Scientist: The target is the PNT domain of human GA-binding protein alpha chain: AALEGYRKEQERLGIPYDPIQWSTDQVLHWVVWVMKEFSMTDIDLTTLNISGRELCSLNQEDFFQRVPRGEILWSHLELLRKYV

The starting binder is an antibody Fv: VH: QVQLVESGGGVVRPGRSLRLSCAASGFTFSSYSINWVRQAPGKGLEWVAYIRYSGSKKYYRDSVKGRFTISRDDSKNTLYLQMNSLRTEDTAVYYCARDAYLSDDGSPQYTVMLVWGLGTTVTVSS VL: DIVMTQSPLSLSVTPGEPASISCRSSQSIVDSYDIGRLDWYLQKPGHSPQLLIYLDFVRFSGVPDRFSGSGSGTEYTLKISRVEAEDVGVYYCMQTLQGPPTFGQGTKLEIK

Here is the predicted structure of the unmutated complex.
């Protein structure tokens, strides 16, 4: 997953580098951005009205219960969190 | 299973009142914002009103402001639409429609209507 | 209020053939996060509306992959790659960038 692409979006929109600080709208922006970048159309966004703090509190099992087809999202989130 | 069921429709003369109810089941009602949407016979969909999940904010289309009041009773899992001073142009099937809870503010901006009721018919004629 | 204009207002399609429905807004409906705030609903005969696609392109759970949405700015399109008999009904776009939410006038899809 391309860390640099989302860093550019974060700079442009003033979205914090650390996902734990994201608002619910910033979580939505991130999910939609990843979906567009990876041509995904079938992620259920209605389960993701959560803050960055809530998002980052999910372990892998909890995340995939909420987002069953979220492998790319999970991998990208881990990348963002690793290089804060 | 998530369900919305409207009731209270009927036939009334112009100037009279009706109160619509929307009974909710299968979800935590107090956590969701809800819309009323109507559809005149043979016509398209028209948004009418919205009430925030807290109940503190209410929004209306201009043509019904001052005549219609949206409300909710979270203890009864019920949404209401009080319709006063009814006009013939208010004739429609009225649907309640639950917001997807994607909105950051709890306003009709950004609403996505996932769950729709079956509708109740209001006919206003002389 | 943002005016939504659909075209065509009616179309008749042979089963297995594609269909395309457009929706134009009177002003841009893209938000500050570059998300098109445009949803598509289907109302099958005798039924209440159901969500098909939200946020321009996101398919709602359970909606067949023959339905797709795309667009930008003021122009949005719903495509059905191969129309089936169950697809009959009236399709509505709706913008939610600004309150009040507003619908297009609907596109009736029929089977030839």

Where do they meet?

Colleague: On a patch of helices and adjoining loops. CDR-L1 lies against the target's helical face around Leu13, His29 and Val32. CDR-L2 covers target Met35 and the stretch from Thr41 to Leu45, while CDR-H3 reaches Thr46 and Asn49. I label antibody residues heavy or light, numbered sequentially along each chain. All the structures and binding effects we discuss are computed, not measured.

Scientist: What happens with heavy S54D in CDR-H2 and heavy D104N in CDR-H3?

Colleague: Predicted affinity is about the same. Heavy Asp104 only grazes target Thr24 and Asp25, whereas asparagine rests against Thr24 and hydrogen-bonds to it, without evident benefit. Heavy position 54 has no steady contact either way. The start remains the incumbent, the best design so far and the base for each new one.

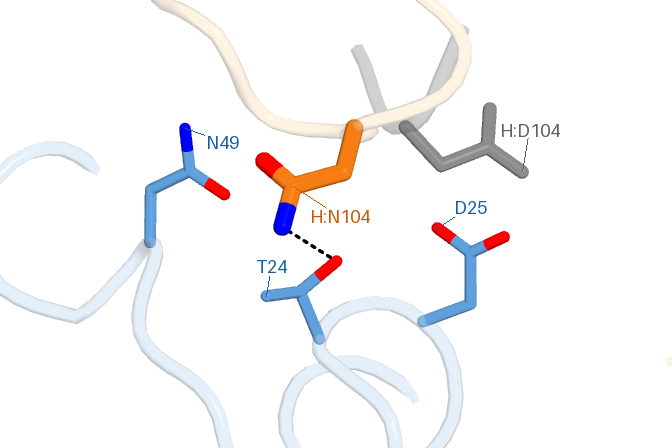
Heavy D104N near target Thr24, Asp25 and Asn49, with the old side chain gray, the new one orange and target residues blue. These views use one predicted model apiece and draw its polar contacts as dashes; only those that persist from model to model count as bonds in the text.

Scientist: And light Y33F, in CDR-L1?

Colleague: It draws level in the prediction. Light Tyr33 lies across target Leu13, Ile15, Asp25 and His29, and phenylalanine keeps all but Ile15. Some hydrophobic contacts elsewhere lapse, but the hydroxyl appears dispensable.

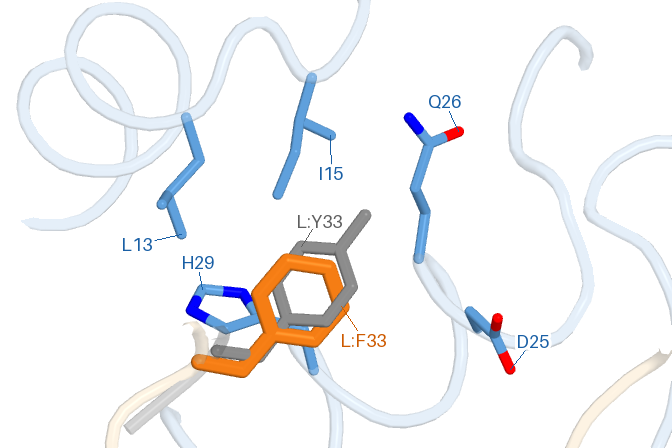
Light Y33F beside target Leu13, Ile15, Asp25, Gln26 and His29.

Scientist: How about heavy Y101D with heavy D104N, both in CDR-H3?

Colleague: Predicted binding hardly changes. Heavy Asp101 keeps tyrosine's backbone hydrogen bond to target Asn49 and adds a side-chain bond, while heavy Asn104 merely brushes target Asp25. Neighboring loop residues gain hydrogen bonds too, so extra bonds need not mean a better design.

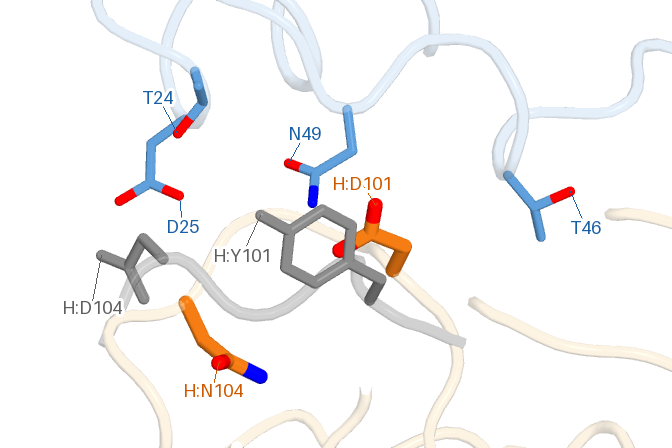
Heavy Y101D and D104N with target Thr24, Asp25, Thr46 and Asn49.

Scientist: Suppose heavy I34M, in CDR-H1, comes with heavy Y101N and D104N.

Colleague: That comes out slightly ahead in the prediction and becomes the incumbent. Heavy position 34 stays off the target, heavy Asn101 retains the backbone bond to target Asn49, and heavy Asn104 skims target Asp25. Removing a negative charge near Asp25 might help, but the earlier designs with D104N only tie. The contacts don't explain the gain, and no single substitution can take credit.

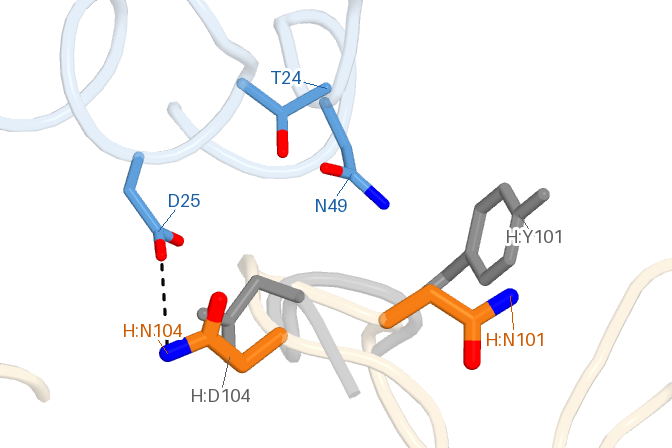
Heavy D104N and Y101N near target Thr24, Asp25 and Asn49.

Scientist: What does light Y33L do on that background?

Colleague: It is predicted to diminish binding. Leucine still meets target Leu13, Asp25 and His29, and gains a backbone bond to His29, but loses tyrosine's reach to Ile15 and Gln26. A branched side chain probably covers this surface less well than a flat ring.

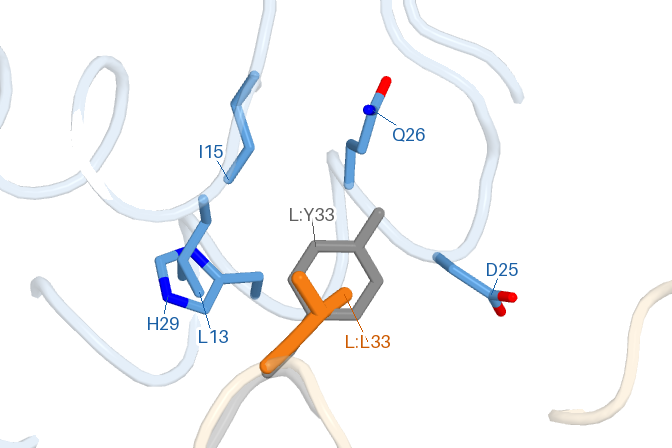
Light Y33L among target Leu13, Ile15, Asp25, Gln26 and His29.

Scientist: And light R59Y, in CDR-L2?

Colleague: That makes a poorer predicted binder. The backbone bond to target Thr41 survives, but arginine's side-chain bond to Thr41 and salt bridge with target Asp42 give way to a ring leaning on Thr41. Either the lost polar contacts or the rigid bulk could be responsible.

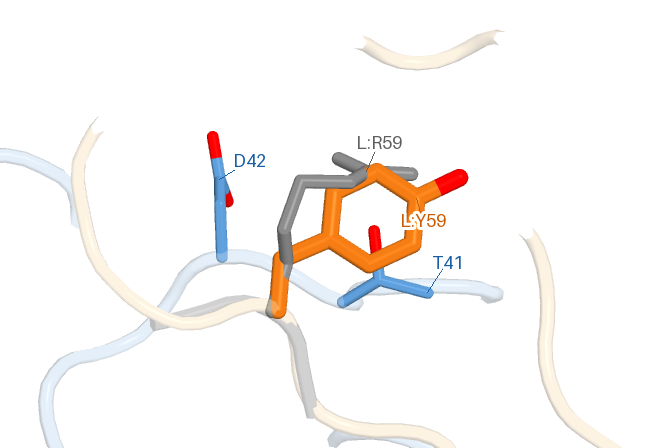
Light R59Y beside target Thr41 and Asp42.

Scientist: What about light G36D, in CDR-L1?

Colleague: Predicted affinity is slightly higher, and this becomes the incumbent. Glycine makes no steady contact, while aspartate forms a salt bridge with target Lys36. Pairing with that positive charge is the likely benefit, though heavy Asn104 also picks up target Thr24.

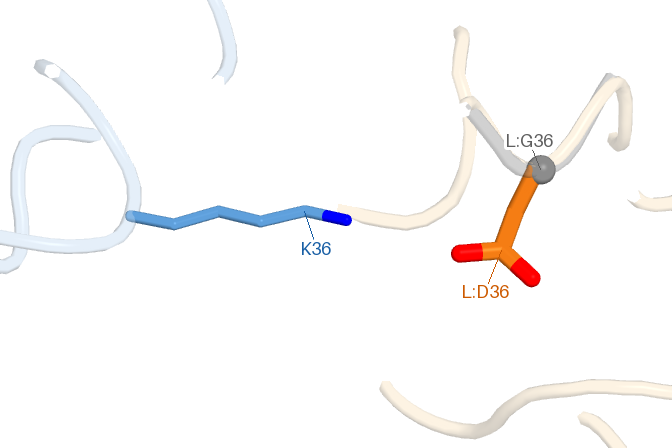
Light G36D with target Lys36.

Scientist: Take heavy N101S together with light V58Q and R59K in CDR-L2.

Colleague: The design falls far behind in the prediction. Heavy Ser101 preserves the backbone bond to target Asn49. Light Val58 sits against target Met35 and Leu45, whereas glutamine leaves Met35 and bonds to the backbone of target Thr41 and Ile43. Light Lys59 loses arginine's hold on the target altogether. That suggests a disturbed CDR-L2, though the substitutions' effects can't be separated here.

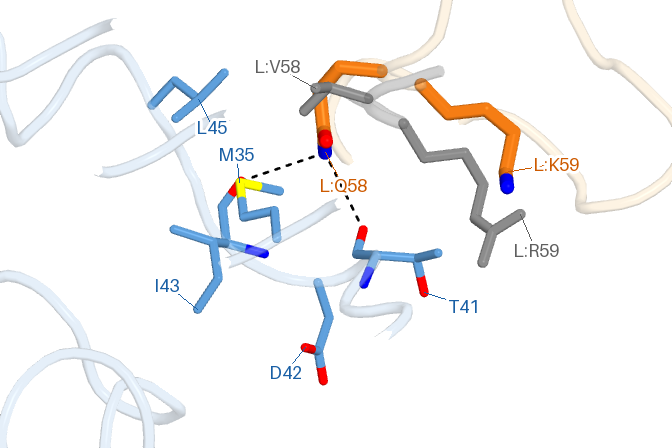
Light V58Q and R59K near target Met35, Thr41, Asp42, Ile43 and Leu45.

Scientist: How does light V58I fare?

Colleague: It is less likely to bind, by the model. Isoleucine touches target Met35 and Leu45 just as valine does, so the local contacts offer no explanation. Elsewhere, heavy Asn104 lets go of target Thr24. Perhaps the extra carbon is hard to accommodate.

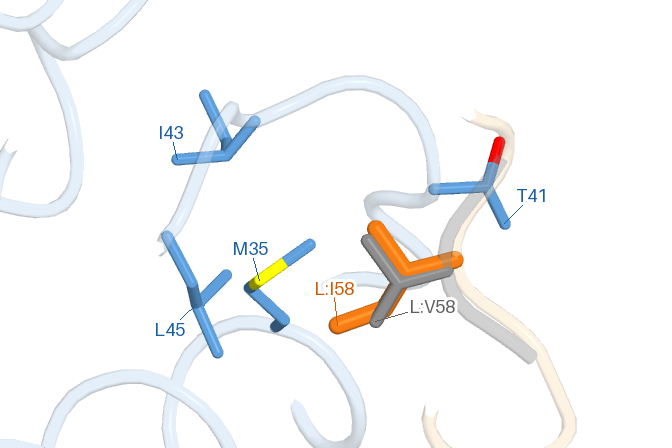
Light V58I with target Met35, Thr41, Ile43 and Leu45.

Scientist: And heavy V112I in CDR-H3, with light V58N and F60A in CDR-L2?

Colleague: Predicted affinity is lower. Heavy position 112 and light position 60 have no steady contact before or after. Light Asn58 trades valine's hydrophobic contacts for bonds to the backbone of target Asp42 and Ile43, and light Arg59 loses its backbone bond to target Thr41. Heavy Asp105 also nears the like-charged target Asp25. Any of these could contribute.

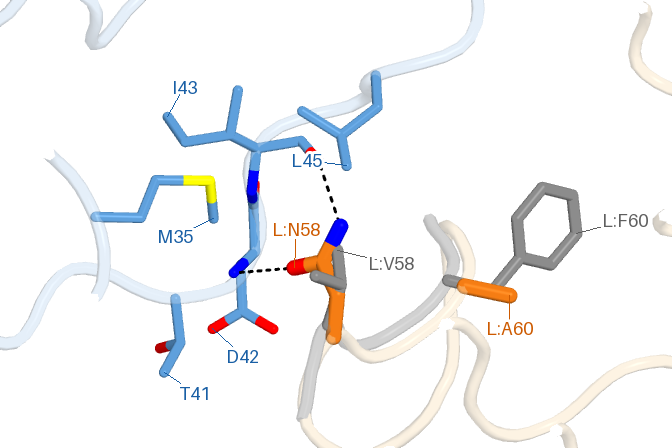
Light V58N and F60A near target Met35, Thr41, Asp42, Ile43 and Leu45.

Scientist: What does light Y33S give?

Colleague: A poorer predicted binder. Of the broad target patch under tyrosine, serine reaches only His29. With phenylalanine tolerated and leucine not, this position seems to need an aromatic ring.

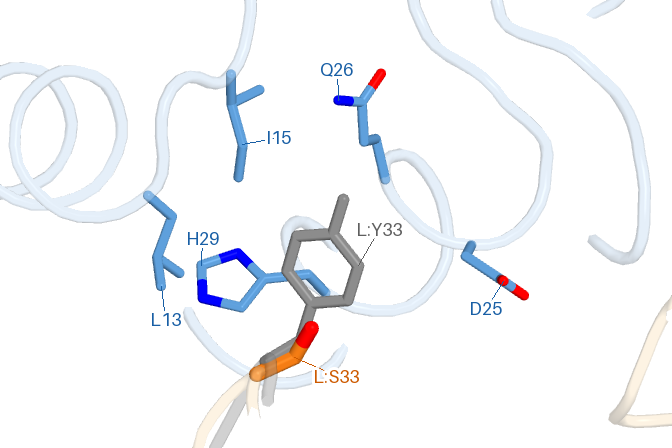
Light Y33S beside target Leu13, Ile15, Asp25, Gln26 and His29.

Scientist: And light V58N by itself?

Colleague: It is predicted to diminish binding sharply. Asparagine bonds to the backbone of target Ile43 but abandons Met35 and Leu45, and other hydrophobic contacts lapse too. A polar amide apparently cannot replace valine against these greasy side chains. Why the earlier combination containing it suffers less is unclear.

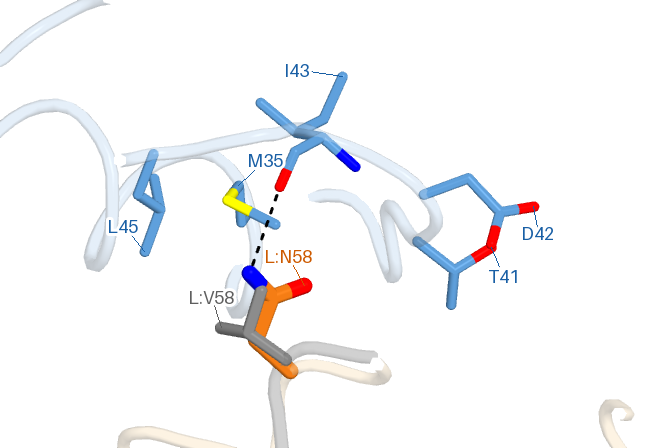
Light V58N with target Met35, Thr41, Asp42, Ile43 and Leu45.

Scientist: Suppose light S32I, in CDR-L1, joins light R59Q.

Colleague: The prediction is roughly a tie. Light position 32 only grazes target Leu13 with either residue. Light Gln59 keeps the backbone bond to target Thr41 while losing arginine's side-chain bond and its salt bridge to target Asp42, suggesting those add little.

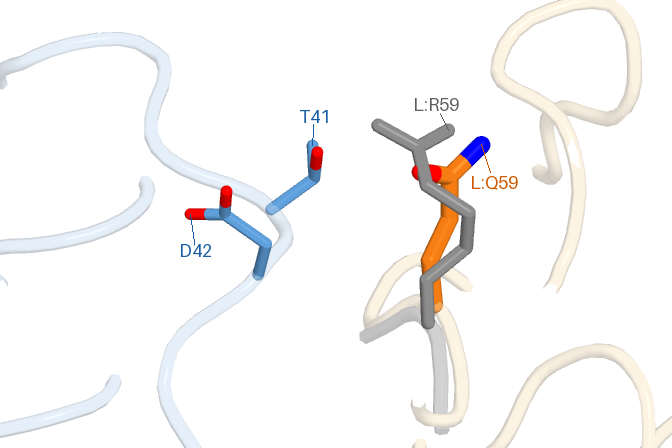
Light R59Q near target Thr41 and Asp42.

Scientist: What about light R59K alone?

Colleague: Predicted affinity is essentially unchanged. Lysine also keeps just the backbone bond to target Thr41. So tyrosine's penalty here more plausibly reflects its shape than the missing salt bridge, and R59K alone doesn't account for the large drop alongside heavy N101S and light V58Q.

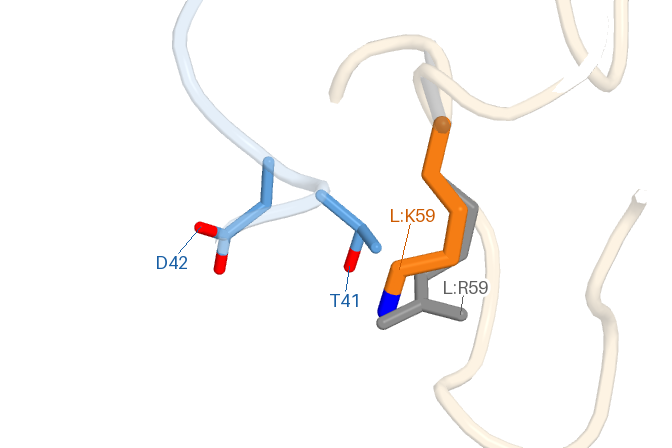
Light R59K beside target Thr41 and Asp42.

Scientist: How do heavy S54D and, in CDR-H3, heavy L114D do together?

Colleague: They are predicted to boost binding slightly, and both enter the incumbent. Heavy Asp114 gives up leucine's contact with target Thr46, and heavy Asp54, like serine, has no steady partner. The contacts don't account for the improvement, and neither substitution is isolated.

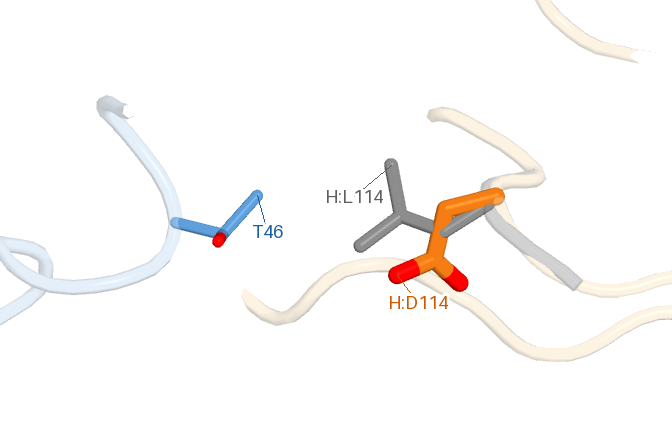
Heavy L114D with target Thr46.

Scientist: And heavy T111D, also in CDR-H3?

Colleague: It is a slightly better predicted binder and takes over as incumbent. Neither threonine nor aspartate engages the target, but nearby heavy Leu102 gains contact with target Leu28, heavy Ser103 settles against target Asp25, and heavy Asn104 makes a backbone bond to target Thr24. Light Tyr33 loses a hydrogen bond to target Gln26. The benefit may be indirect, through how CDR-H3 sits.

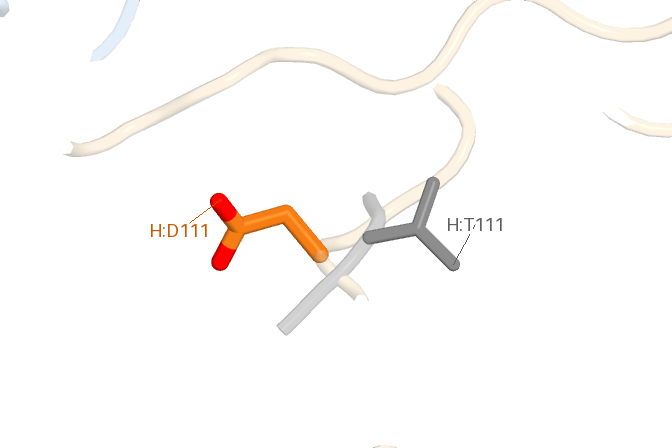
Heavy T111D, with no target residue close enough to draw.

Scientist: What happens with heavy S103N in the same loop?

Colleague: The model finds little difference. Like serine, asparagine lies against target Thr24 and Asp25 and hydrogen-bonds to Asp25. Its neighbors gain a bond to target Asn49 but lose contacts with Leu28 and Thr24. Either small polar residue seems to serve, and serine stays.

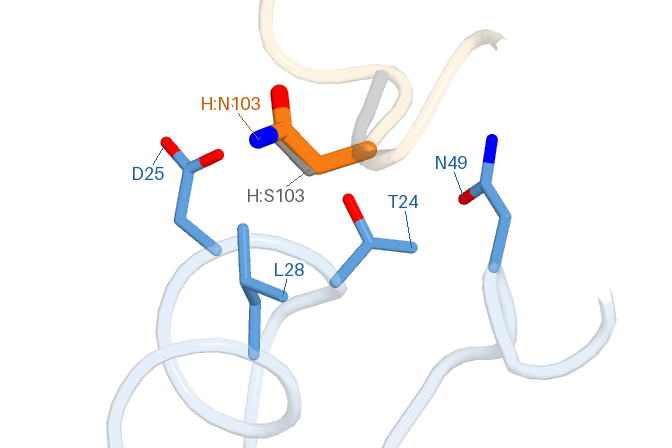
Heavy S103N near target Thr24, Asp25, Leu28 and Asn49.

Scientist: And heavy S107H in CDR-H3, with light D34W in CDR-L1 and light F57W in CDR-L2?

Colleague: Predicted affinity is far lower. Light Trp34 rests on target Arg12 and Leu13. It escapes aspartate's closeness to the like-charged target Glu9, but forfeits the salt bridge to Arg12 and the backbone bond to Lys36. Light Trp57 keeps phenylalanine's contacts with target Met35 and Lys36 but loses Val32, and heavy His107 loses serine's faint touch on target Asp25. The bulky rings may unseat the light chain, though no one substitution can be blamed.

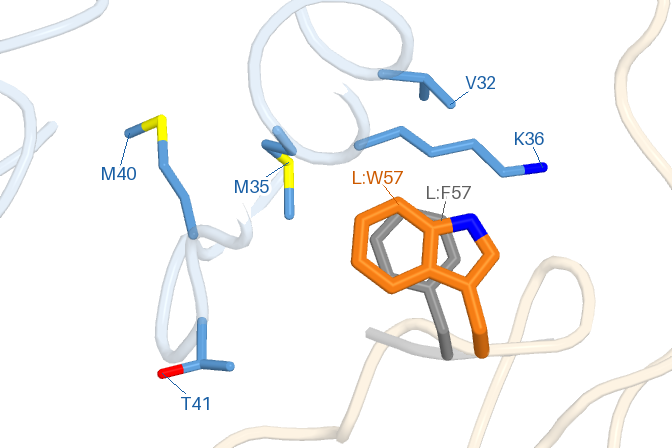
Light F57W among target Val32, Met35, Lys36, Met40 and Thr41.

Scientist: Which design is best overall?

Colleague: The one carrying heavy I34M, S54D, Y101N, D104N, T111D and L114D, plus light G36D. Each step is slight, but together they put it far ahead of the start in the prediction, with a confidently modelled interface. Its sequence is: VH: QVQLVESGGGVVRPGRSLRLSCAASGFTFSSYSMNWVRQAPGKGLEWVAYIRYDGSKKYYRDSVKGRFTISRDDSKNTLYLQMNSLRTEDTAVYYCARDANLSNDGSPQYDVMDVWGLGTTVTVSS VL: DIVMTQSPLSLSVTPGEPASISCRSSQSIVDSYDIDRLDWYLQKPGHSPQLLIYLDFVRFSGVPDRFSGSGSGTEYTLKISRVEAEDVGVYYCMQTLQGPPTFGQGTKLEIK

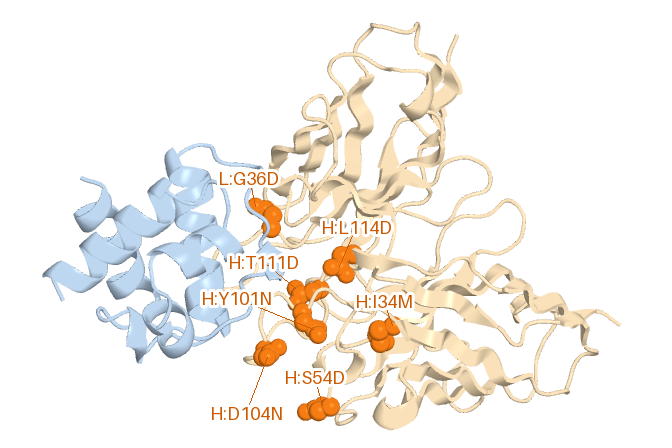
The final complex, with the target pale blue, the binder pale orange and side chains that differ from the start as orange spheres.

Scientist: So what does this target want from a binder?

Colleague: The predictions favor a closely fitted light chain: an aromatic ring at light position 33 over target Leu13 and His29, and valine at light 58 against target Met35 and Leu45. Light Ile35 and Phe57 cover target Val32, while light Asp34 and Asp36 pair with target Arg12 and Lys36, though of these only Asp36 is assessed alone. Light position 59 accepts a long, flexible polar side chain, with its backbone bonded to target Thr41.

In CDR-H3, the favored design sets heavy Leu102 against target Leu28, Leu45 and Thr46, with small polar neighbors bonding to target Thr24, Asp25 and Asn49. It also carries aspartates at heavy 111 and 114, without direct contacts.

The predictions argue against leucine or serine at light 33, larger or polar residues at light 58, tyrosine at light 59 and, less certainly, tryptophans at light 34 and 57. They especially disfavor giving up the hydrophobic fit on target Met35 and Leu45 in exchange for hydrogen bonds.